The starting design is a 79-residue minibinder with three helices, rich in arginine and glutamate. Its target is a ParB/RepB/Spo0J family partition protein from Myxococcota, possibly a single domain of it. Modelled together, the two do not settle into any reliable arrangement. All structures and changes in binding described here come from computation, not from experiment.

Target: MKLELHQLDEKYADLRVHDATREQRLAASIAEHGQQTPVVVTAGAGERFILLDGHVRVRVLRALGRDDVDAVLLELPEAEALVVSHRLDNTRTRSALEEGWMLRVLVDEHGLRQSDLAAKLDRSESWVSRRLGLVRMLPASVQEAVQKGRVAAQAAQKWLLPLSRDNREQCVRLVENLGRRGASVRELGRLYRGWR

Starting binder: MSEEQERRLRRQAFIIMIKVLAAYYPPEGREEFYREVREVRRELRRARERGDLAEFDRRMEERFEEYERLLRRLRRRRR

The two are predicted to dock like this:
């Protein structure tokens, strides 16, 4: 089906880490060949549709001045549709933090139990609880830096998670001092060791 | 949008449909659908190499209609 970009609710856009390199490659492909793969949506409020997969494509189409997008509609309740869309997308490996963001939405906004999520995702309850714990432990500002691509998710888990346990305020300030430049995994490891 | 672009989008929509069908099954039942996705991708690659996508598209459309009917039936049962 064809949808106007104005009809899309992009409420789940921030559940993946921003990848500028991938976005640039996709922009070149769409400019040359047009849209190659439909985006995935479910029904939203009124005449709107909730975007479940294809947020980078929509951003690229919008930047190219397009007004519409081809979509596939999942006729599922919003929470179930989000879980299904997670299983559809195998084009990028998800970090534990990205998985935790989706799980937090499903628990906090949709009221799903951790045992139900484990079953729906074919994962252990431990797997679910560890990812929710990660999201709960890391400061929101650190998670924002990861989402915007300023700090690698792996580095946040390896260096900033232990630091936040020892001194949350220092962890936040460390990330604030990185600013927009961010830091490599190795650079964060060096800073963490110096802090100790 | 060109007819060629529309056909490309239709083929990807078909692959997505198969994956959506898989989500209606318990984990042990999903491998059949994932095997079907791999088969479809292989058949599409071979059809491109031969330069004859018309036969692929014709067979795909028959399967697409079948899968749409199956999906509607499965959605009713899940409710």
């Amino acid at each position: 089906m064809k949808l106007e970009l104005h009809q899309l609710d992009e409420k789940y856009a921030d559940l993946r880490v921003h990848d500028a390199t991938r976005e640039q490659r996709l922009a070149a492909s769409i400019a040359e060949h047009g849209q190659q793969t439909p985006v995935v949506v479910t029904a939203g409020a009124g005449e709107r549709f909730i975007l479940l997969d294809g947020h980078v494509r929509v951003r690229v189409l919008r930047a190219l001045g397009r007004d519409d997008v081809d979509a596939v509609l999942l006729e599922l309740p919003e929470a179930e549709a989000l879980v299904v869309s997670h299983r559809l997308d195998n084009t990028r490996t998800r970090s534990a933090l990205e998985e935790g963001w989706m799980l937090r939405v499903l628990v906090d906004e949709h009221g799903l139990r951790q045992s139900d999520l484990a079953a729906k995702l074919d994962r252990s309850e431990s797997w679910v609880s560890r990812r929710l714990g990660l999201v709960r432990m890391l400061p929101a500002s650190v998670q924002e830096a990861v989402q915007k691509g300023r700090v690698a998710a792996q580095a946040a888990q390896k260096w900033l998670l232990p630091l936040s346990r020892d001194n949350r305020e220092q962890c936040v300030r460390l990330v604030e001092n990185l600013g927009r430049r961010g830091a490599s995994v190795r650079e964060l490891g060096r800073l963490y060791r110096g802090w100790r | 949008m060109s007819e060629e672009q529309e056909r490309r989008l239709r083929r990807q929509a078909f692959i997505i449909m198969i994956k959506v069908l898989a989500a209606y099954y318990p984990p042990e039942g999903r491998e059949e659908f994932y095997r079907e996705v791999r088969e479809v991708r292989r058949e599409l690659r071979r059809a491109r190499e031969r330069g004859d996508l018309a036969e692929f598209d014709r067979r795909m459309e028959e399967r697409f209609e079948e899968y749409e009917r199956l999906l509607r039936r499965l959605r009713r049962r899940r409710r």

Each round mutates the template, the best design so far, and is compared with it. Mutations are always in the binder.

## Round 1

With L9E/R30T/R75K, computed binding goes down. The mutations touch each helix in turn, replacing a leucine with an acid, removing a positive charge and exchanging arginine for lysine. Neither design docks reliably, so contacts cannot explain the drop, and the starting design remains the template.

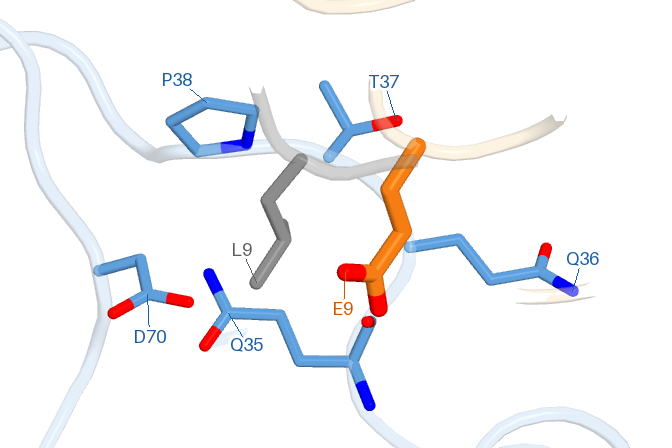
L9E near target Q35, Q36, T37, P38 and D70, with the old side chain gray, the new one orange and target residues blue. Throughout, dashed lines are the polar contacts of just the one model drawn; the text goes by what most predictions agree on, which may be fewer bonds.

## Round 2

Q12L is expected to make a weaker binder. A polar amide on the first helix becomes a hydrophobic side chain of similar size. The binder's placement is uncertain with either residue, which leaves the cause open, and the mutation is dropped.

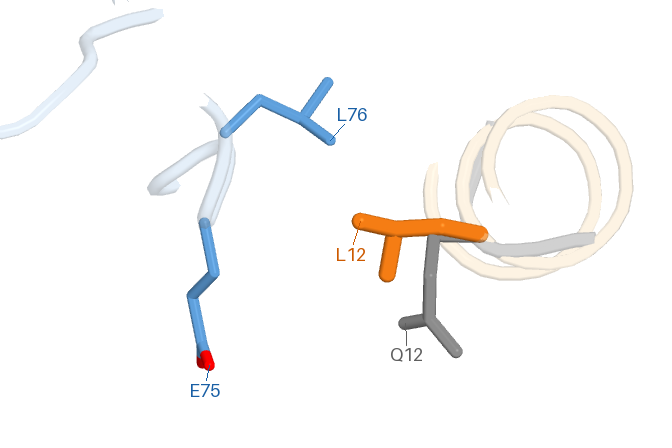
Q12L with target E75 and L76, the old binder laid onto the new pose.

## Round 3

Y24L sends computed binding sharply up. The binder now has a well-defined position, with its first helix lying along the target from the Q35–P38 loop to the helix bearing V84 and L88. Binder L24 itself only grazes target E80 and V84, too little to account for so large a gain. A plausible inference is that the bulky tyrosine ring obstructs this arrangement and leucine lets the rest of the helix seat. This variant becomes the template.

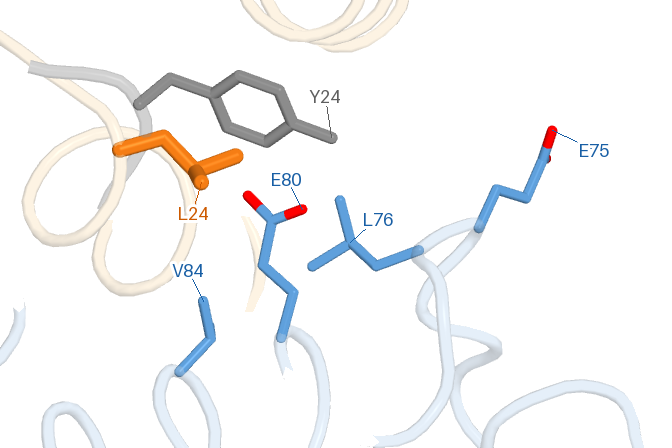
Y24L beside target E75, L76, E80 and V84.

## Round 4

The L9S/I16V/R30Q variant is expected to be a much weaker binder, and it loses the defined docking. In the template, binder L9 nestles among target Q35, Q36, T37, P38 and D70, while binder I16 rests on target P38 and V72. Binder R30 pairs with target D122 but also lies near the positive R87. Shrinking both hydrophobic side chains probably undermines the first helix's grip, although the loss of the R30 salt bridge may contribute. The template is unchanged.

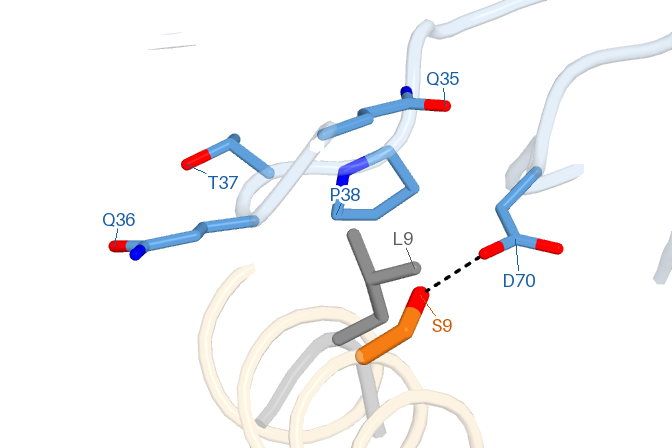
L9S among target Q35, Q36, T37, P38 and D70.

## Round 5

Computed binding falls steeply with Q12E/A13F, and the binder can no longer be placed with confidence. In the template, Q12 leans on target T37 and A13 just reaches target P38 and V72. A phenyl ring may not fit where a methyl group faces the target, and the new acid may be unwelcome beside the loop. The two effects cannot be separated, and neither mutation is kept.

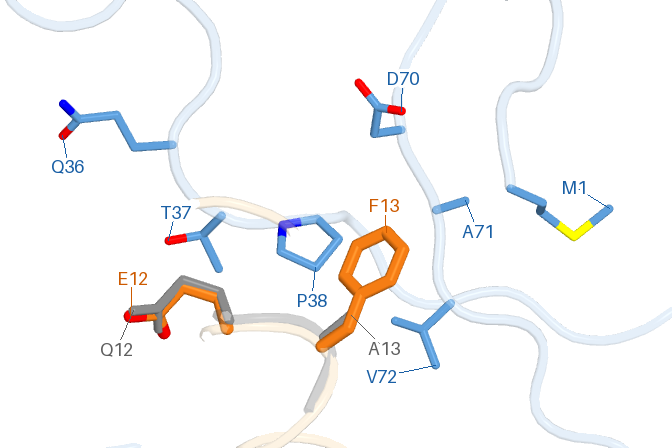
Q12E/A13F with the target's Q36–P38 loop and D70–V72 strand.

## Round 6

L24R lowers computed binding. Where leucine brushes target E80 and V84, arginine lies against target L76 and forms a salt bridge with E80. Meanwhile, binder R75 loses its own contact with L76. The new charge pair evidently does not make up for the rearrangement. Together with the tyrosine result, this suggests that position 24 suits a compact, nonpolar side chain, and L24 stays.

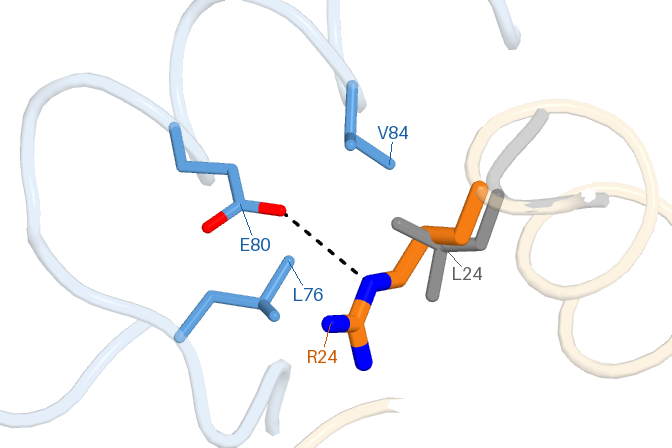
L24R next to target L76, E80 and V84.

## Round 7

Q5M/R8A/R75I is expected to give a weaker binder. Binder Q5 hydrogen-bonds to the backbone of target Q35, whereas methionine simply rests on target G34. Alanine at position 8 keeps only a faint contact with target Q36. Isoleucine at 75 still meets target L76 but gives up arginine's salt bridge and backbone hydrogen bond with target E75. Lost polar contacts are a likely cause, though no single mutation can be blamed. The template stands.

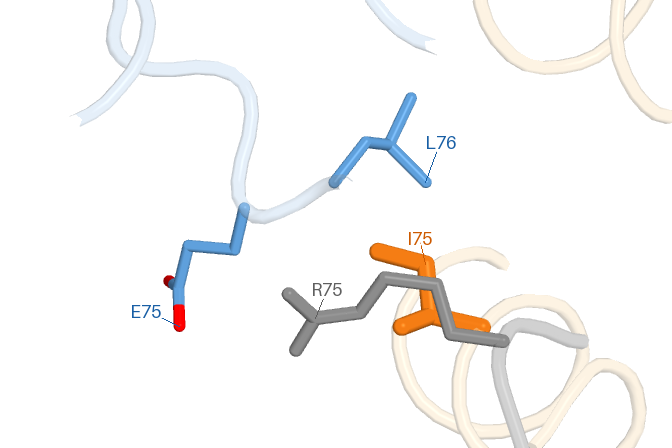
R75I facing target E75 and L76.

## Round 8

With M1R/K19E, computed binding drops a long way and the docking becomes uncertain. Both original residues make only light contacts, binder M1 with target K2 and binder K19 with target L88, so the contacts do little to explain the size of the loss. Arginine could repel K2, and reversing the charge at 19 could disturb the middle of the first helix. Both mutations are discarded.

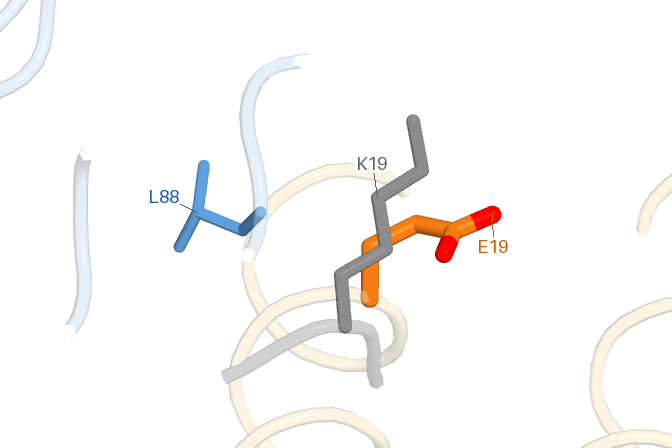
K19E near target L88, the variant laid onto the earlier design's pose.

## Round 9

V20L/R75N yields what is expected to be a far weaker binder. Binder V20 fits among target L74, V84 and L88, but the longer leucine retains only L74. Asparagine at 75 skims target E75 and L76 without arginine's salt bridge or hydrogen bond. A salt bridge appears between binder R78 and target E80 but does not rescue the design. Leucine may be the wrong shape for this hydrophobic patch, though it is not tested alone. The template is retained.

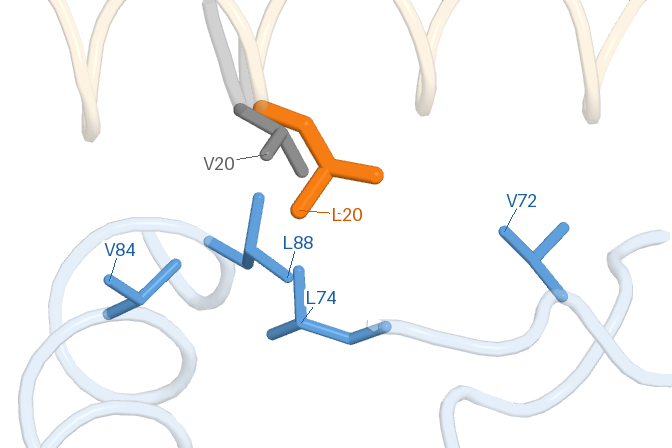
V20L among target V72, L74, V84 and L88.

## Round 10

Q12E/K19L takes computed binding well down. Glutamate at 12 makes only glancing contacts with target Q36, T37 and P38, in place of glutamine's firmer one with T37. Leucine at 19 sits more closely against target L88 than lysine does, and binder R78 again pairs with target E80. These added contacts are not enough. Both changes make the first helix more negative, which may matter, but their shares are unknown. Neither carries forward.

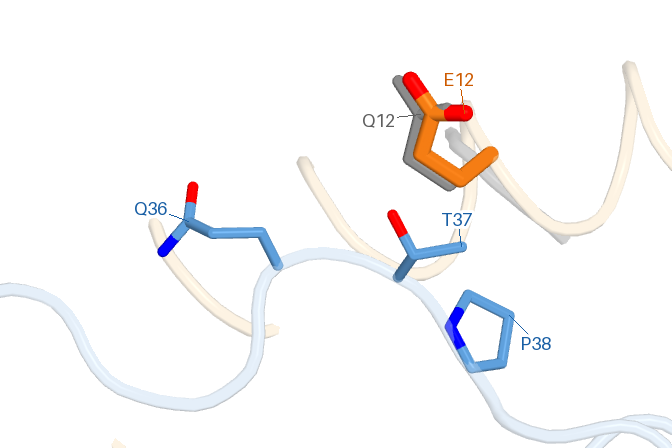
Q12E beside target Q36, T37 and P38.

## Round 11

A23I/R78Y is expected to make a stronger binder. Alanine at 23 already meets target V84 and R87, and isoleucine extends that contact to L88. On the third helix, R78 has no lasting partner, while tyrosine lies against target E80. The larger nonpolar surfaces plausibly cover more of this target helix, and either or both may supply the gain. The pair enters the template.

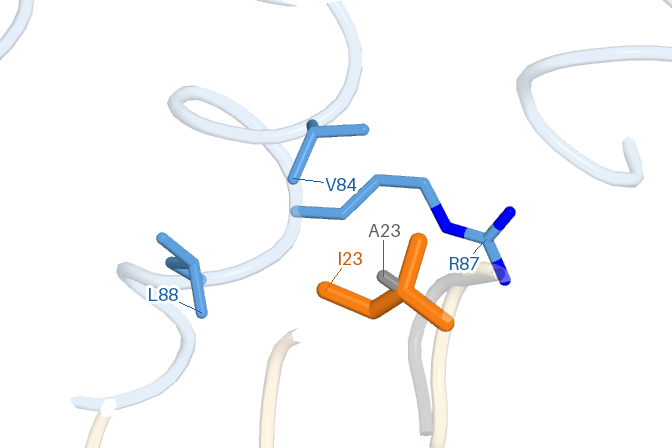
A23I against target V84, R87 and L88.

## Round 12

Computed binding goes up with R8Q/R48D/R79Q. Glutamine at 8 rests on target Q36 just as arginine does, and positions 48 and 79 make no sustained contact with the target before or after. The contacts therefore do not explain the gain. Each mutation removes a positive charge from an arginine-rich binder, so reduced electrostatic repulsion is one possibility. All three are carried forward.

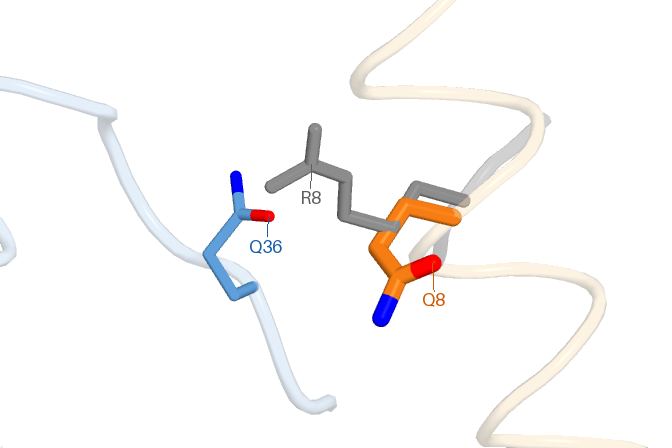
R8Q alongside target Q36.

## Round 13

R11K/Y34D/R75G leaves computed binding about level. Binder positions 11 and 34 stay clear of the target. Glycine at 75 loses the salt bridge to target E75 and only brushes E75, L76 and P77. Elsewhere, binder Q12, I16 and L24 pick up contacts with target P38, V40 and L76, respectively, and binder R30 is no longer close to target R87. These shifts may offset the loss, and the R75 salt bridge appears dispensable in this combination. The template does not change.

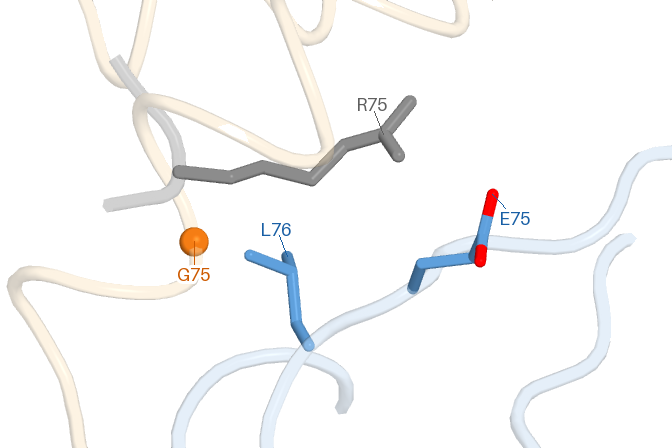
R75G near target E75 and L76.

## Round 14

Q12N is expected to bind about as well as the template. The shorter amide keeps the contact with target T37 and adds a hydrogen bond to the backbone of target Q36, with no clear net benefit. Either neutral amide seems to suit this loop, and Q12 is kept.

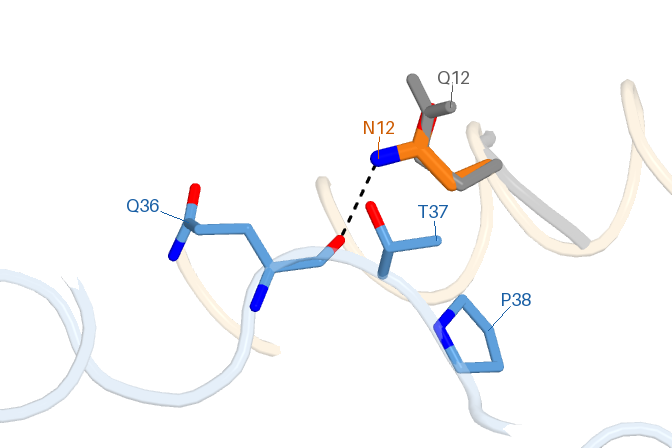
Q12N beside target Q36, T37 and P38.

## Round 15

Computed binding holds steady with A54R. This position on the third helix does not engage the target as alanine or as arginine, which fits the lack of effect. It also shows that an extra positive charge is not always costly. The mutation is not adopted.

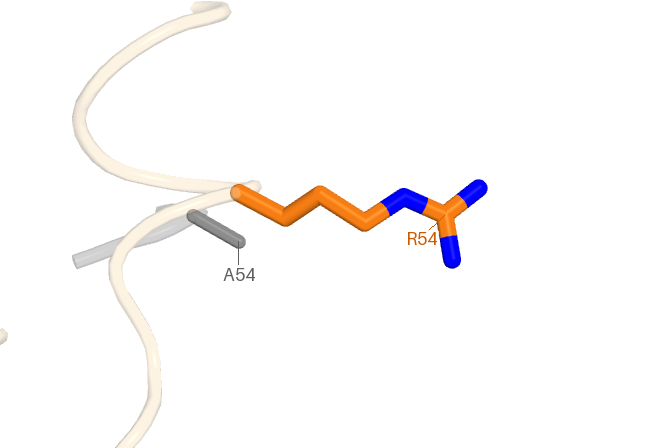
A54R, with no target residue close enough to be drawn.

## Round 16

K19A is expected to be a much weaker binder, and the complex loses its defined arrangement. In the current template, binder K19 lies against target L88, probably through the hydrocarbon part of its side chain, which alanine lacks. This single mutation shows that the lysine matters to the prediction. Its charge may count as well as its length, since the glutamate and leucine variants also fare badly, although each carries a second mutation. K19 stays.

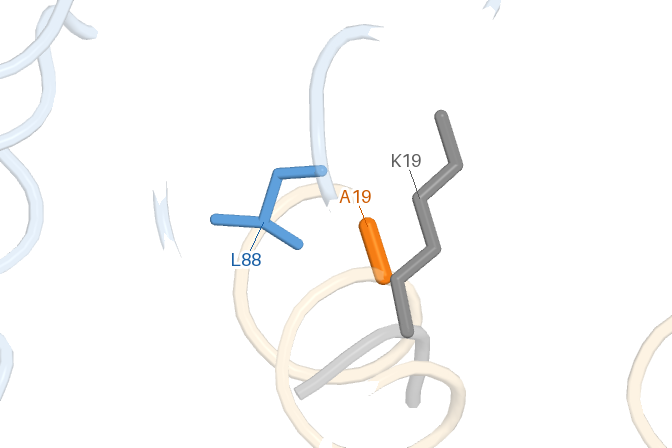
K19A near target L88, the variant laid onto the earlier design's pose.

## Round 17

Q5Y/V20F/R75K brings a large fall in computed binding. Tyrosine at 5 preserves the contact with target G34 and the hydrogen bond to the backbone of target Q35. Lysine at 75 keeps the salt bridge with target E75 but loses L76. Phenylalanine at 20 reaches target L74 and L76 and retains V84, yet gives up valine's contact with L88. As in round 9, a larger residue at 20 loses L88, which suggests a poor fit, though both variants also alter R75. The mutations are not kept.

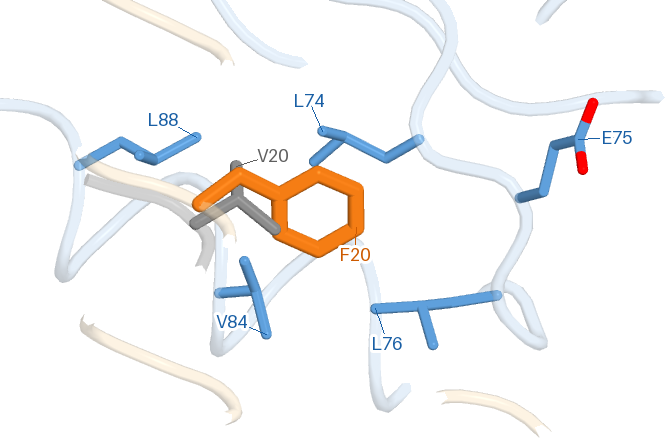
V20F among target L74, E75, L76, V84 and L88.

## The final design

The best design overall is the template from round 12, carrying R8Q/A23I/Y24L/R48D/R78Y/R79Q. It docks with confidence and is expected to be a far stronger binder than the start.

Final binder: MSEEQERQLRRQAFIIMIKVLAILYPPEGREEFYREVREVRRELRRADERGDLAEFDRRMEERFEEYERLLRRLRRRYQ

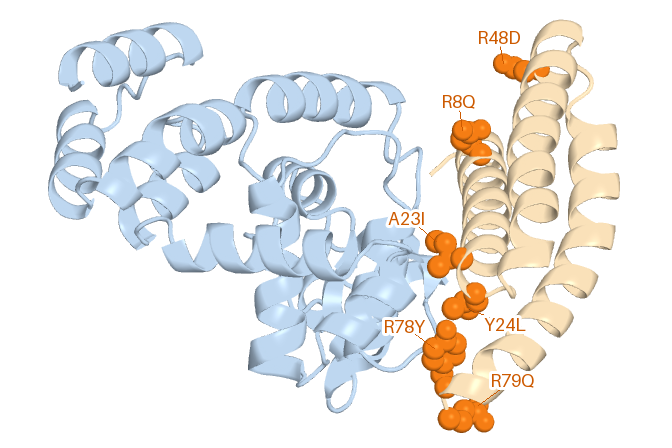
The final complex, with the target pale blue, the binder pale orange and side chains that differ from the start shown as orange spheres.

## What the target wants

The predictions favor a helix laid from the target's G34–P38 loop, across V72, to its V84–L88 helix. At the loop end, they favor neutral polar residues at binder positions 5, 8 and 12, with Q5 hydrogen-bonding to the target backbone and either glutamine or asparagine at 12. Hydrophobic L9 and I16 cover the area around target P38, with a small residue at 13 between them.

At the other end, the preferred binder has lysine at 19 against target L88, a compact valine at 20, isoleucine at 23 across target V84, R87 and L88, and leucine at 24. The third helix adds Y78 against target L76 and E80, and R75 paired with target E75, although that salt bridge appears optional.

The clearest things to avoid, each supported by a single mutation, are tyrosine or arginine at 24 and alanine at 19. Combined mutations also argue, less directly, against shrinking 9 and 16, enlarging 13 or 20, and placing an acid at 12 or 19. Throughout, the predictions seem to favor side chains that let the first helix seat well over those that merely add a contact or a salt bridge.